The starting design is a helical minibinder of 87 residues that lies against a YCII-related domain-containing protein from Hymenobacter.

Target sequence: MSLFAYLLQPAGGTLSCPEAAQAEAEILAAHFRHLQRLQVGHLLKLAGVGGQANFGMVLFEAESSAMAEAVMNADPLVSSGCMTAQCVPFQIVLQSMSTQLPNAA

Starting binder sequence: SAEEQLKEILEALEFILKELKKARRRIRASGGDKEARYAAAWLSGRFNMLAQRFKKIAERAGAGDLSPELDELMEEFEEIMEEIANQ

Backbone model:
């Protein structure tokens, strides 16, 4: 098992039209279920949303780069084309002993 | 045109507010609803980004008279997010 990360960024264009915003909301629900599957399988280390940058981050374990890319490509935000991402090996250099995630806001 | 872009942004903000209201209802029912809180965090980032884009376009085009419509949406947004944060 090795550690991998992918960053979710908008796939060009803006969500300036109502249909795009609605479709993204539905895809976000599917994306959350994707993250839950990783969490239940004990592979997910961190997932979060960057505020005004409007990006996501997913940190997880996989047996290989090929398997990590398959996990990324199965993410509904990626497979739908809403976001772009690149999966890269990741190494934690420093980590706090305990981190509480704030409530969504 | 700039005015068309601004009206499209207002429509997108209205849809985001509808989705945030769904998340608020779920969080009212269960404060530990991680899915609803994750969606709210993501949608709030989208709201703020579009609101900033609205302001930039309106300033460049001199179309500041649409600002009251944005102000109404921003007030509603702030009320929803404050409630979610207090749950």
């Amino acid at each position: 098992m090795s550690l991998f990360a992918y960053l979710l960024q908008p796939a060009g264009g803006t969500l300036s039209c109502p249909e795009a915003a609605q479709a993204e909301a539905e895809i976000l629900a599917a994306h959350f279920r994707h993250l839950q599957r990783l969490q239940v399988g004990h592979l997910l280390k961190l997932a979060g949303v960057g505020g005004q940058a409007n990006f996501g981050m997913v940190l997880f374990e996989a047996e290989s780069s090929a398997m990590a890319e398959a996990v990324m490509n199965a993410d509904p935000l990626v497979s739908s084309g809403c976001m772009t991402a690149q999966c890269v090996p990741f190494q934690i250099v420093l980590q706090s002993m305990s981190t509480q995630l704030p409530n969504a806001a | 045109s700039a005015e068309e872009q601004l009206k499209e942004i207002l429509e997108a903000l209205e849809f985001i507010l509808k989705e945030l209201k769904k998340a608020r209802r779920r969080i009212r029912a269960s404060g530990g609803d991680k899915e609803a809180r994750y969606a709210a965090a993501w949608l709030s980032g989208r709201f703020n980004m579009l609101a900033q884009r609205f302001k930039k376009i309106a300033e460049r085009a001199g179309a500041g008279d649409l600002s009251p419509e944005l102000d109404e949406l921003m007030e509603e947004f702030e009320e929803i997010m404050e409630e979610i944060a207090n749950q």

All structures and binding effects described here are computed, not measured.

The binder meets the target with two helices. Along the first, Ile9, Glu11, Ala12, Phe15 and Glu19 follow the target from Ser16 to Ala25. On the second, Glu35, Tyr38, Trp42 and Leu43 cover a largely hydrophobic surface that includes target Leu28, Phe32 and Val49, while binder Arg46 forms a salt bridge with target Glu24. Each variant changes the binder and is compared with its parent, the best design so far.

## Glu11Asn

The Glu11Asn variant is predicted to bind about as strongly as the parent. Both side chains rest against target Pro18 from the first helix, which suggests that this contact does not need a negative charge. The change is not kept.

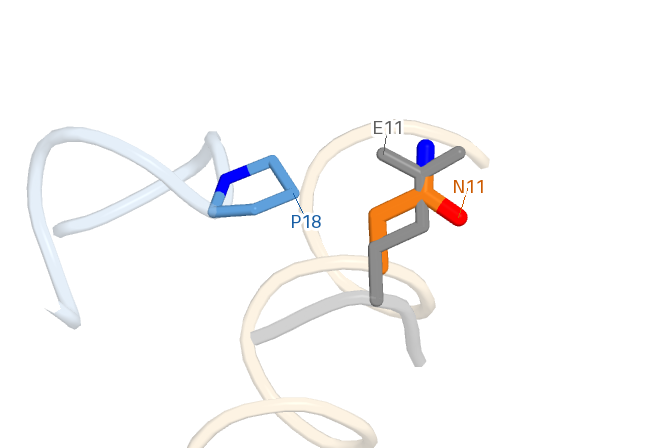
Glu11Asn beside target Pro18, with the old side chain in gray, the new one in orange and the target in blue. These views use one predicted model apiece and draw its polar contacts as dashes; the discussion ignores those that don't recur across predictions.

## Arg46Ile

As far as predicted binding goes, Arg46Ile is detrimental. Arginine touches target Leu15 and Asn54 and pairs with Glu24, whereas the variant cannot be placed reliably on the target. A short, uncharged isoleucine cannot form the salt bridge, a likely reason for the loss. Arg46 stays.

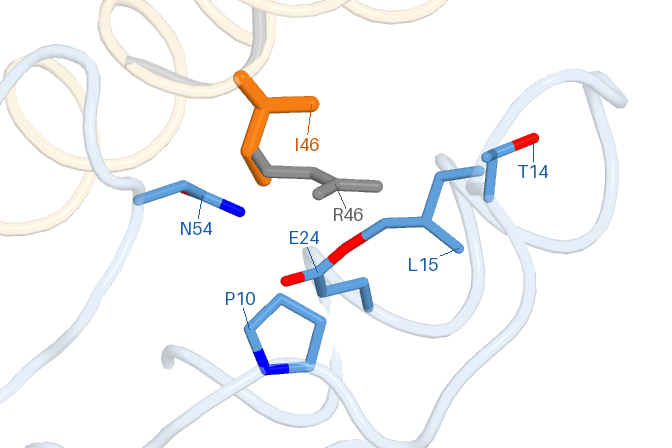
Arg46Ile laid onto the parent's pose, near target Leu15, Glu24 and Asn54.

## Glu11Asp

Against the parent, Glu11Asp is computed to be roughly equivalent. Aspartate retains the charge on a shorter side chain and still meets target Pro18, so glutamate's extra reach appears unnecessary. The parent is unchanged.

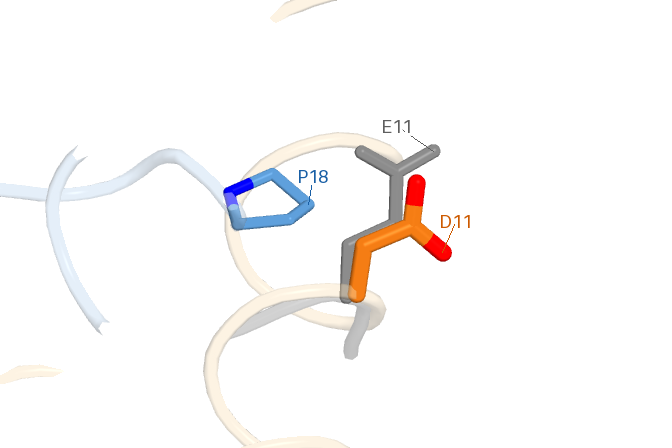
Glu11Asp next to target Pro18.

## Lys34Gln and Tyr38Asn

The variant carrying Lys34Gln and Tyr38Asn is predicted to bind far less strongly than the parent. Lys34 only grazes target Phe32, but Tyr38 sits among target His31, Phe32, Leu35 and Val49 and hydrogen bonds to His31. The variant has no dependable bound model and is dropped. A small, polar asparagine probably covers this hydrophobic patch poorly, although the two changes are not separated.

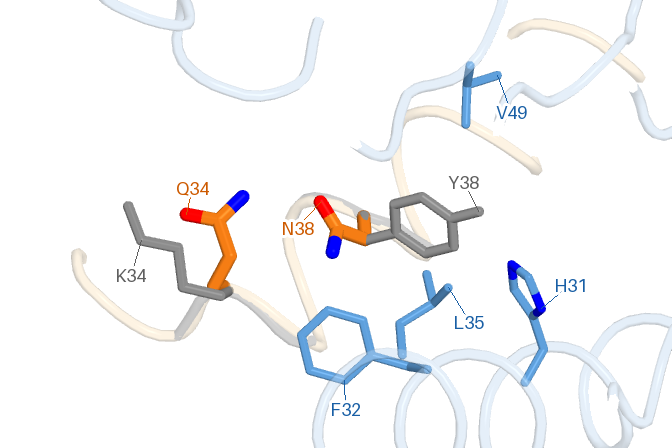
Tyr38Asn and Lys34Gln laid onto the parent's pose, with target His31, Phe32, Leu35 and Val49.

## Met49Thr

For modelled binding, Met49Thr is neutral. Methionine at this second-helix position has no consistent partner, while threonine hydrogen bonds to target Asn54. Such a bond may do little more than replace bonds to water. The change is not kept.

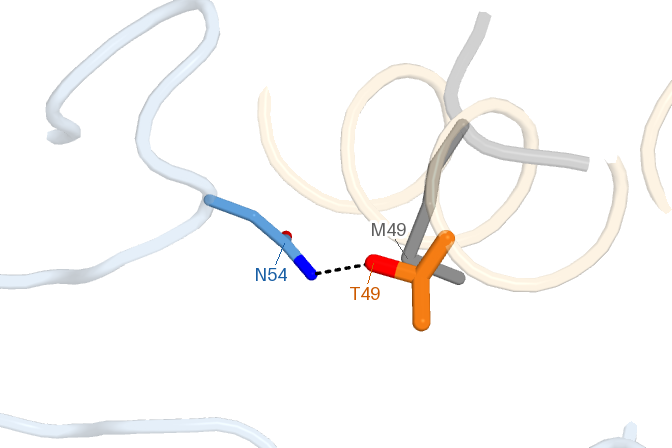
Met49Thr beside target Asn54.

## Glu19Asp and Arg46Val

Relative to the parent, Glu19Asp with Arg46Val gives much weaker predicted binding. In the parent, Glu19 lies against target Ala25 and Arg46 pairs with target Glu24; how the variant sits is uncertain. Valine, like isoleucine, removes the charge needed for that pairing, and shortening residue 19 may add to the cost. Neither change is carried forward.

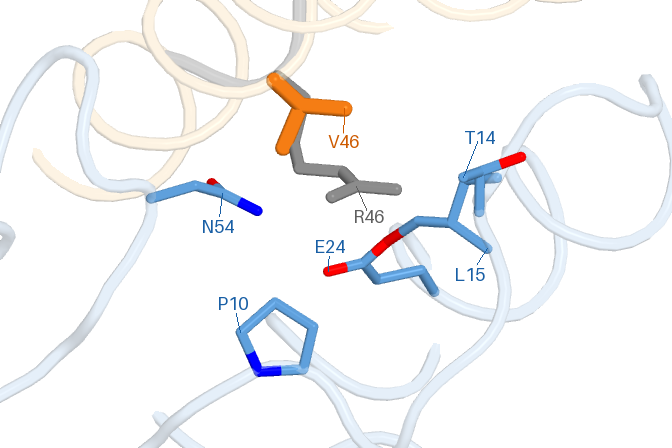
Arg46Val superimposed on the parent's pose, near target Leu15, Glu24 and Asn54.

## Lys34Arg and Glu35Asn

The Lys34Arg and Glu35Asn variant is expected to bind less strongly than the parent. Both original residues border target Phe32, with Glu35 making the firmer contact. Asparagine may offer the ring less aliphatic surface, but without a trustworthy model of the complex the cause remains open. The parent stands.

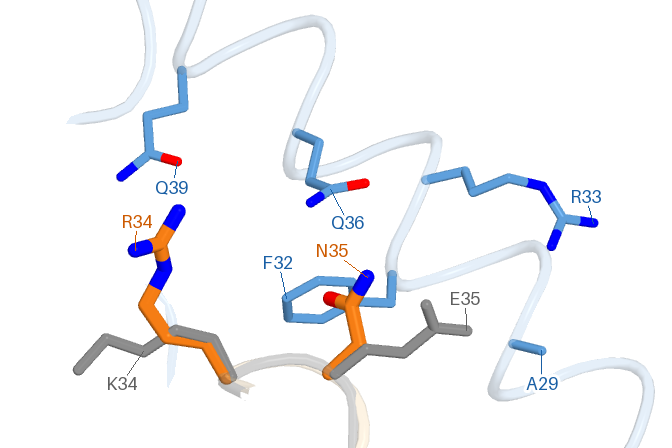
Glu35Asn and Lys34Arg laid onto the parent's pose, near target Phe32, Arg33 and Gln36.

## Glu35Met and Gly45Ser

In terms of predicted binding, Glu35Met with Gly45Ser is detrimental. The pair replaces a residue leaning on target Phe32 and adds a side chain where the second helix skims target Asn54. The new contacts cannot be assigned reliably, so either change could be responsible. Both are discarded.

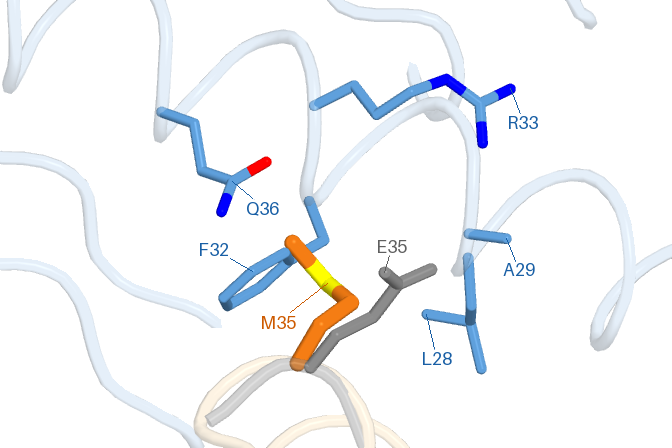
Glu35Met superimposed on the parent's pose, with target Leu28, Phe32 and Arg33.

## Leu43Glu and Arg53Lys

Compared with the parent, Leu43Glu with Arg53Lys is computed to be far weaker. Leu43 contacts target Leu28, while Arg53 has no steady partner. The variant's placement is unresolved, but putting a carboxylate against a hydrophobic leucine is a plausible penalty. The pair is not kept.

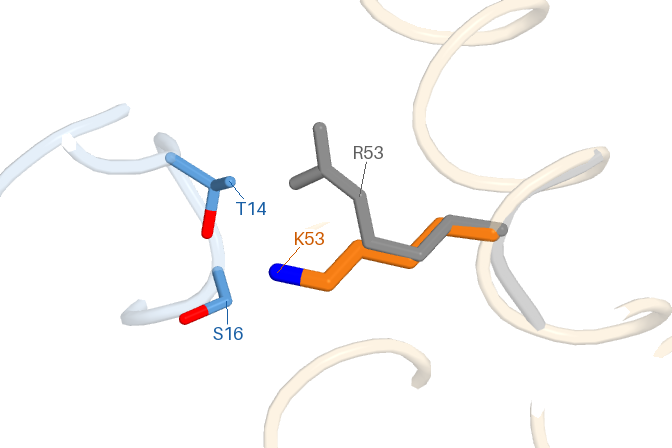
Arg53Lys laid onto the parent's pose, near target Thr14 and Ser16.

## Glu35Tyr and Leu43Ile

The variant with Glu35Tyr and Leu43Ile is predicted to bind less strongly than the parent. The original residues meet target Phe32 and Leu28 respectively, and no secure arrangement emerges for their replacements. Tyrosine and isoleucine could both suit nonpolar partners, so the difficulty may lie in bulk or branching. The starting design remains the parent.

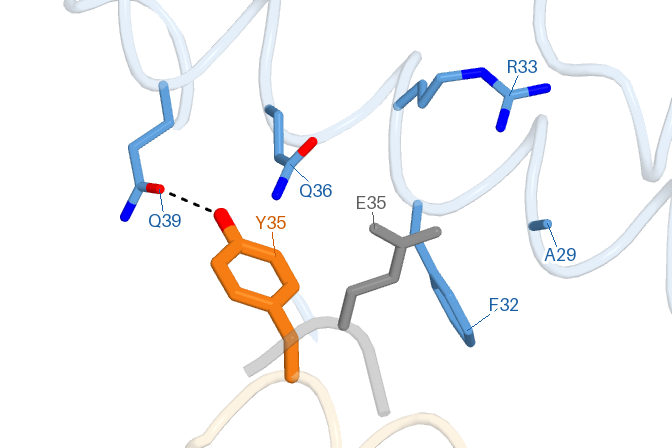
Glu35Tyr with target Phe32, Arg33 and Gln36.

## Leu43His

As far as predicted binding goes, Leu43His is highly beneficial. Histidine preserves the contact with target Leu28 and also reaches Ala25. Elsewhere, binder Tyr38 gains contact with target Leu28, and binder Arg53 hydrogen bonds to target Ser16. The flat, partly polar ring may fit the target helix better than leucine does, letting the binder's second helix settle along its length. This variant becomes the parent.

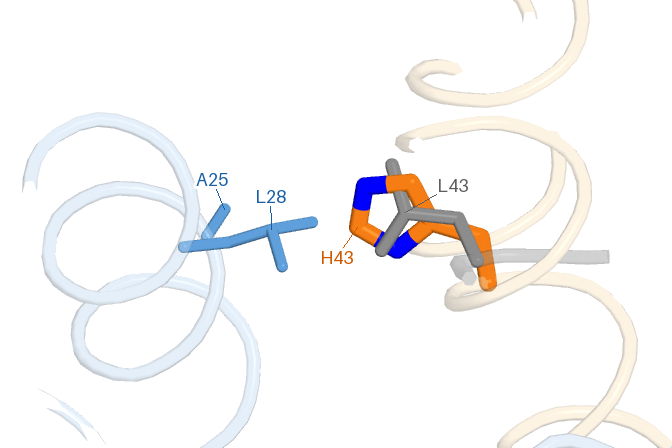
Leu43His beside target Ala25 and Leu28.

## Glu11Phe and Gly45Thr

Against the new parent, Glu11Phe with Gly45Thr is predicted to be much weaker. Glu11 rests on target Pro18, and Gly45 brushes target Gly51, Gln52 and Ala53. The variant cannot be positioned with confidence and is dropped. A branched threonine may crowd this close approach, consistent with the earlier serine variant, though neither tests position 45 alone.

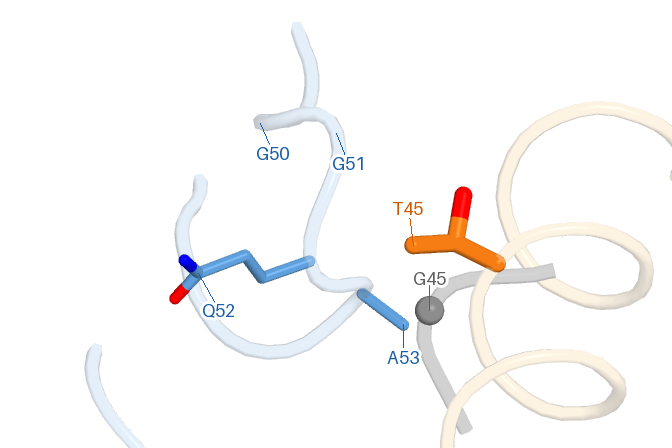
Gly45Thr near target Gly50, Gly51, Gln52 and Ala53.

## Ile9Phe and Tyr38Leu

The Ile9Phe and Tyr38Leu variant is modelled as binding about as strongly as the parent. Phe9 meets target Ser16 more fully than isoleucine does. Leu38 retains target Leu28, Phe32 and Val49 but gives up Leu35 and the hydrogen bond to His31. Binder Trp42 exchanges target Val49 for contact and a hydrogen bond with Glu24, while binder Arg53 loses its bond to target Ser16.

Gains and losses may cancel, and the contrast with asparagine suggests that hydrophobic coverage matters at position 38. Neither change is adopted.

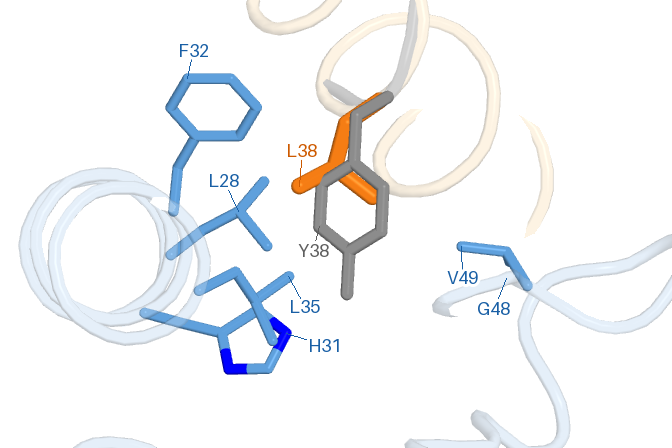
Tyr38Leu among target Leu28, His31, Phe32, Leu35 and Val49.

## Glu11Gly and Met49Gln

For computed binding, Glu11Gly with Met49Gln is beneficial. Glycine keeps only a marginal contact with target Pro18. Met49, which in this parent lies against target Pro10 and Leu15, gives way to a glutamine that lightly touches Thr14 and Asn54. Binder Glu8 also comes near the like-charged target Glu19. These contacts do not explain the improvement. Both changes pass into the new parent.

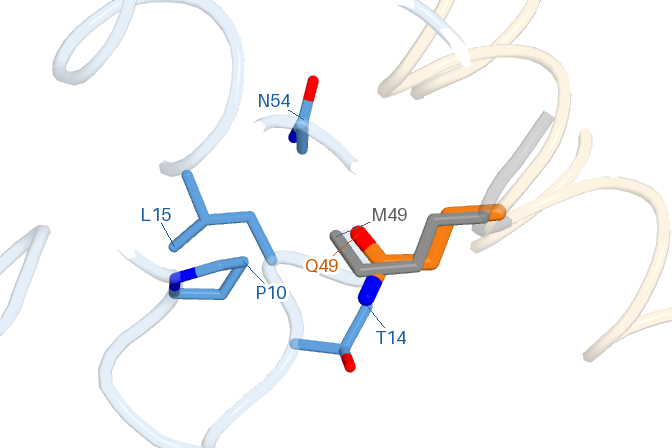
Met49Gln with target Pro10, Thr14, Leu15 and Asn54.

## Gly11Tyr and Phe15Ile

Relative to the parent, Gly11Tyr with Phe15Ile gives weaker predicted binding. Phe15 spans target Ala21, Gln22 and Ala25, whereas isoleucine loses Ala25 and joins the new tyrosine against target Pro18. Binder Glu8 and Ala12 lose contact with target Cys17, although binder Trp42 and Leu50 gain target Leu8 and Leu15 respectively. The first helix may sit less well without the ring at position 15. The parent is retained.

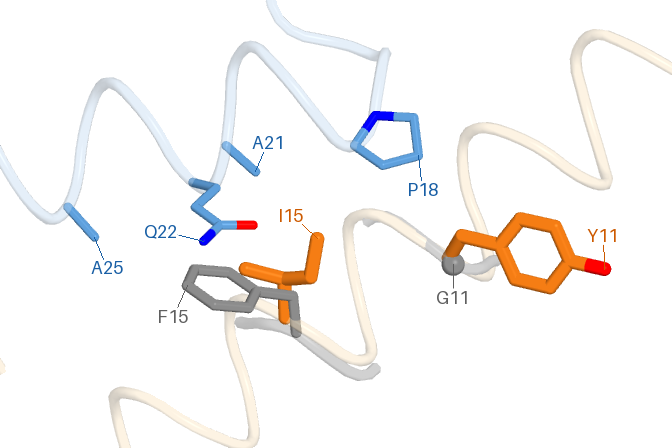
Phe15Ile and Gly11Tyr beside target Pro18, Ala21, Gln22 and Ala25.

## Phe15Leu

The Phe15Leu variant is predicted to bind far less strongly than the parent. Leucine touches target Pro18 and Ala21 but no longer Gln22 or Ala25, and a new contact between binder Leu50 and target Leu15 does not compensate. This single change isolates position 15: the small target alanines probably leave a shallow surface that a broad ring covers better than a branched chain. Phe15 stays.

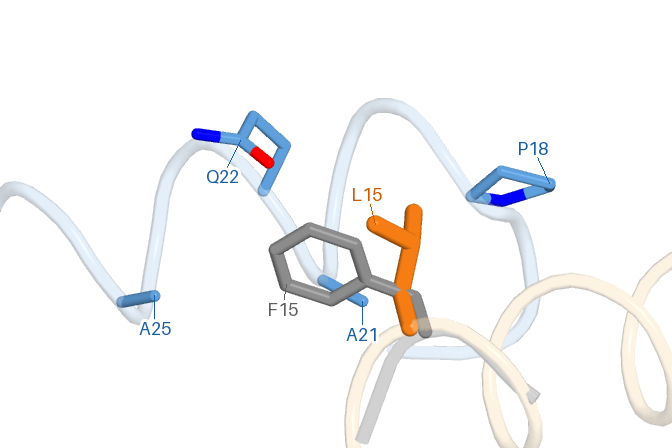
Phe15Leu with target Pro18, Ala21, Gln22 and Ala25.

## Lys34Ala and Trp42Tyr

In terms of predicted binding, Lys34Ala with Trp42Tyr is beneficial. Alanine, like lysine, only grazes target Phe32. Tyr42 gives up tryptophan's contact with target Val49 but keeps Leu28, Leu77 and Met83, and it both touches and hydrogen bonds to Glu24. A ring tipped with a hydroxyl seems well suited to a hydrophobic patch edged by a carboxylate, although Ala34, which favors helices, may also contribute. Both changes are kept.

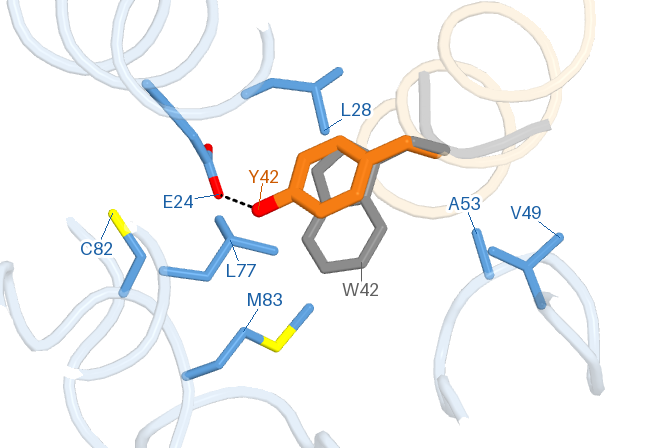
Trp42Tyr among target Glu24, Leu28, Val49, Leu77 and Met83.

## The resulting design and the target's preferences

The best design combines Glu11Gly, Lys34Ala, Trp42Tyr, Leu43His and Met49Gln. It is predicted to bind far more strongly than the starting design, and its interface is modelled with confidence.

Final binder sequence: SAEEQLKEILGALEFILKELKKARRRIRASGGDAEARYAAAYHSGRFNQLAQRFKKIAERAGAGDLSPELDELMEEFEEIMEEIANQ

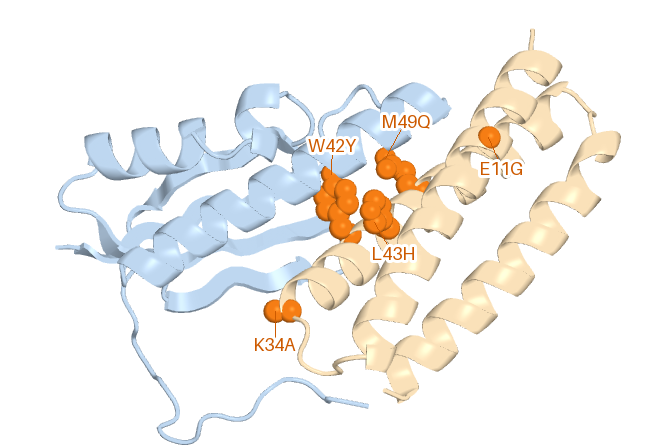
The final complex, with the target in pale blue, the binder in pale orange and side chains that differ from the start as orange spheres.

The predictions favor an interface carried by binder positions 15, 38, 42, 43 and 46. The clearest evidence, from single changes, supports phenylalanine at 15 over target Ala21, Gln22 and Ala25, histidine at 43 against target Ala25 and Leu28, and arginine at 46 paired with target Glu24. Paired changes suggest a sizeable hydrophobic side chain at 38, tyrosine or possibly leucine, and an aromatic residue at 42 that can also donate a hydrogen bond to target Glu24. Binder positions 11 and 49 appear more tolerant.

The predictions disfavor branched aliphatic replacements at 15 and 46. Less certainly, because these changes come only in pairs, they also argue against replacing Glu35, placing a small polar residue at 38 or a negative charge at 43, and adding a side chain at Gly45.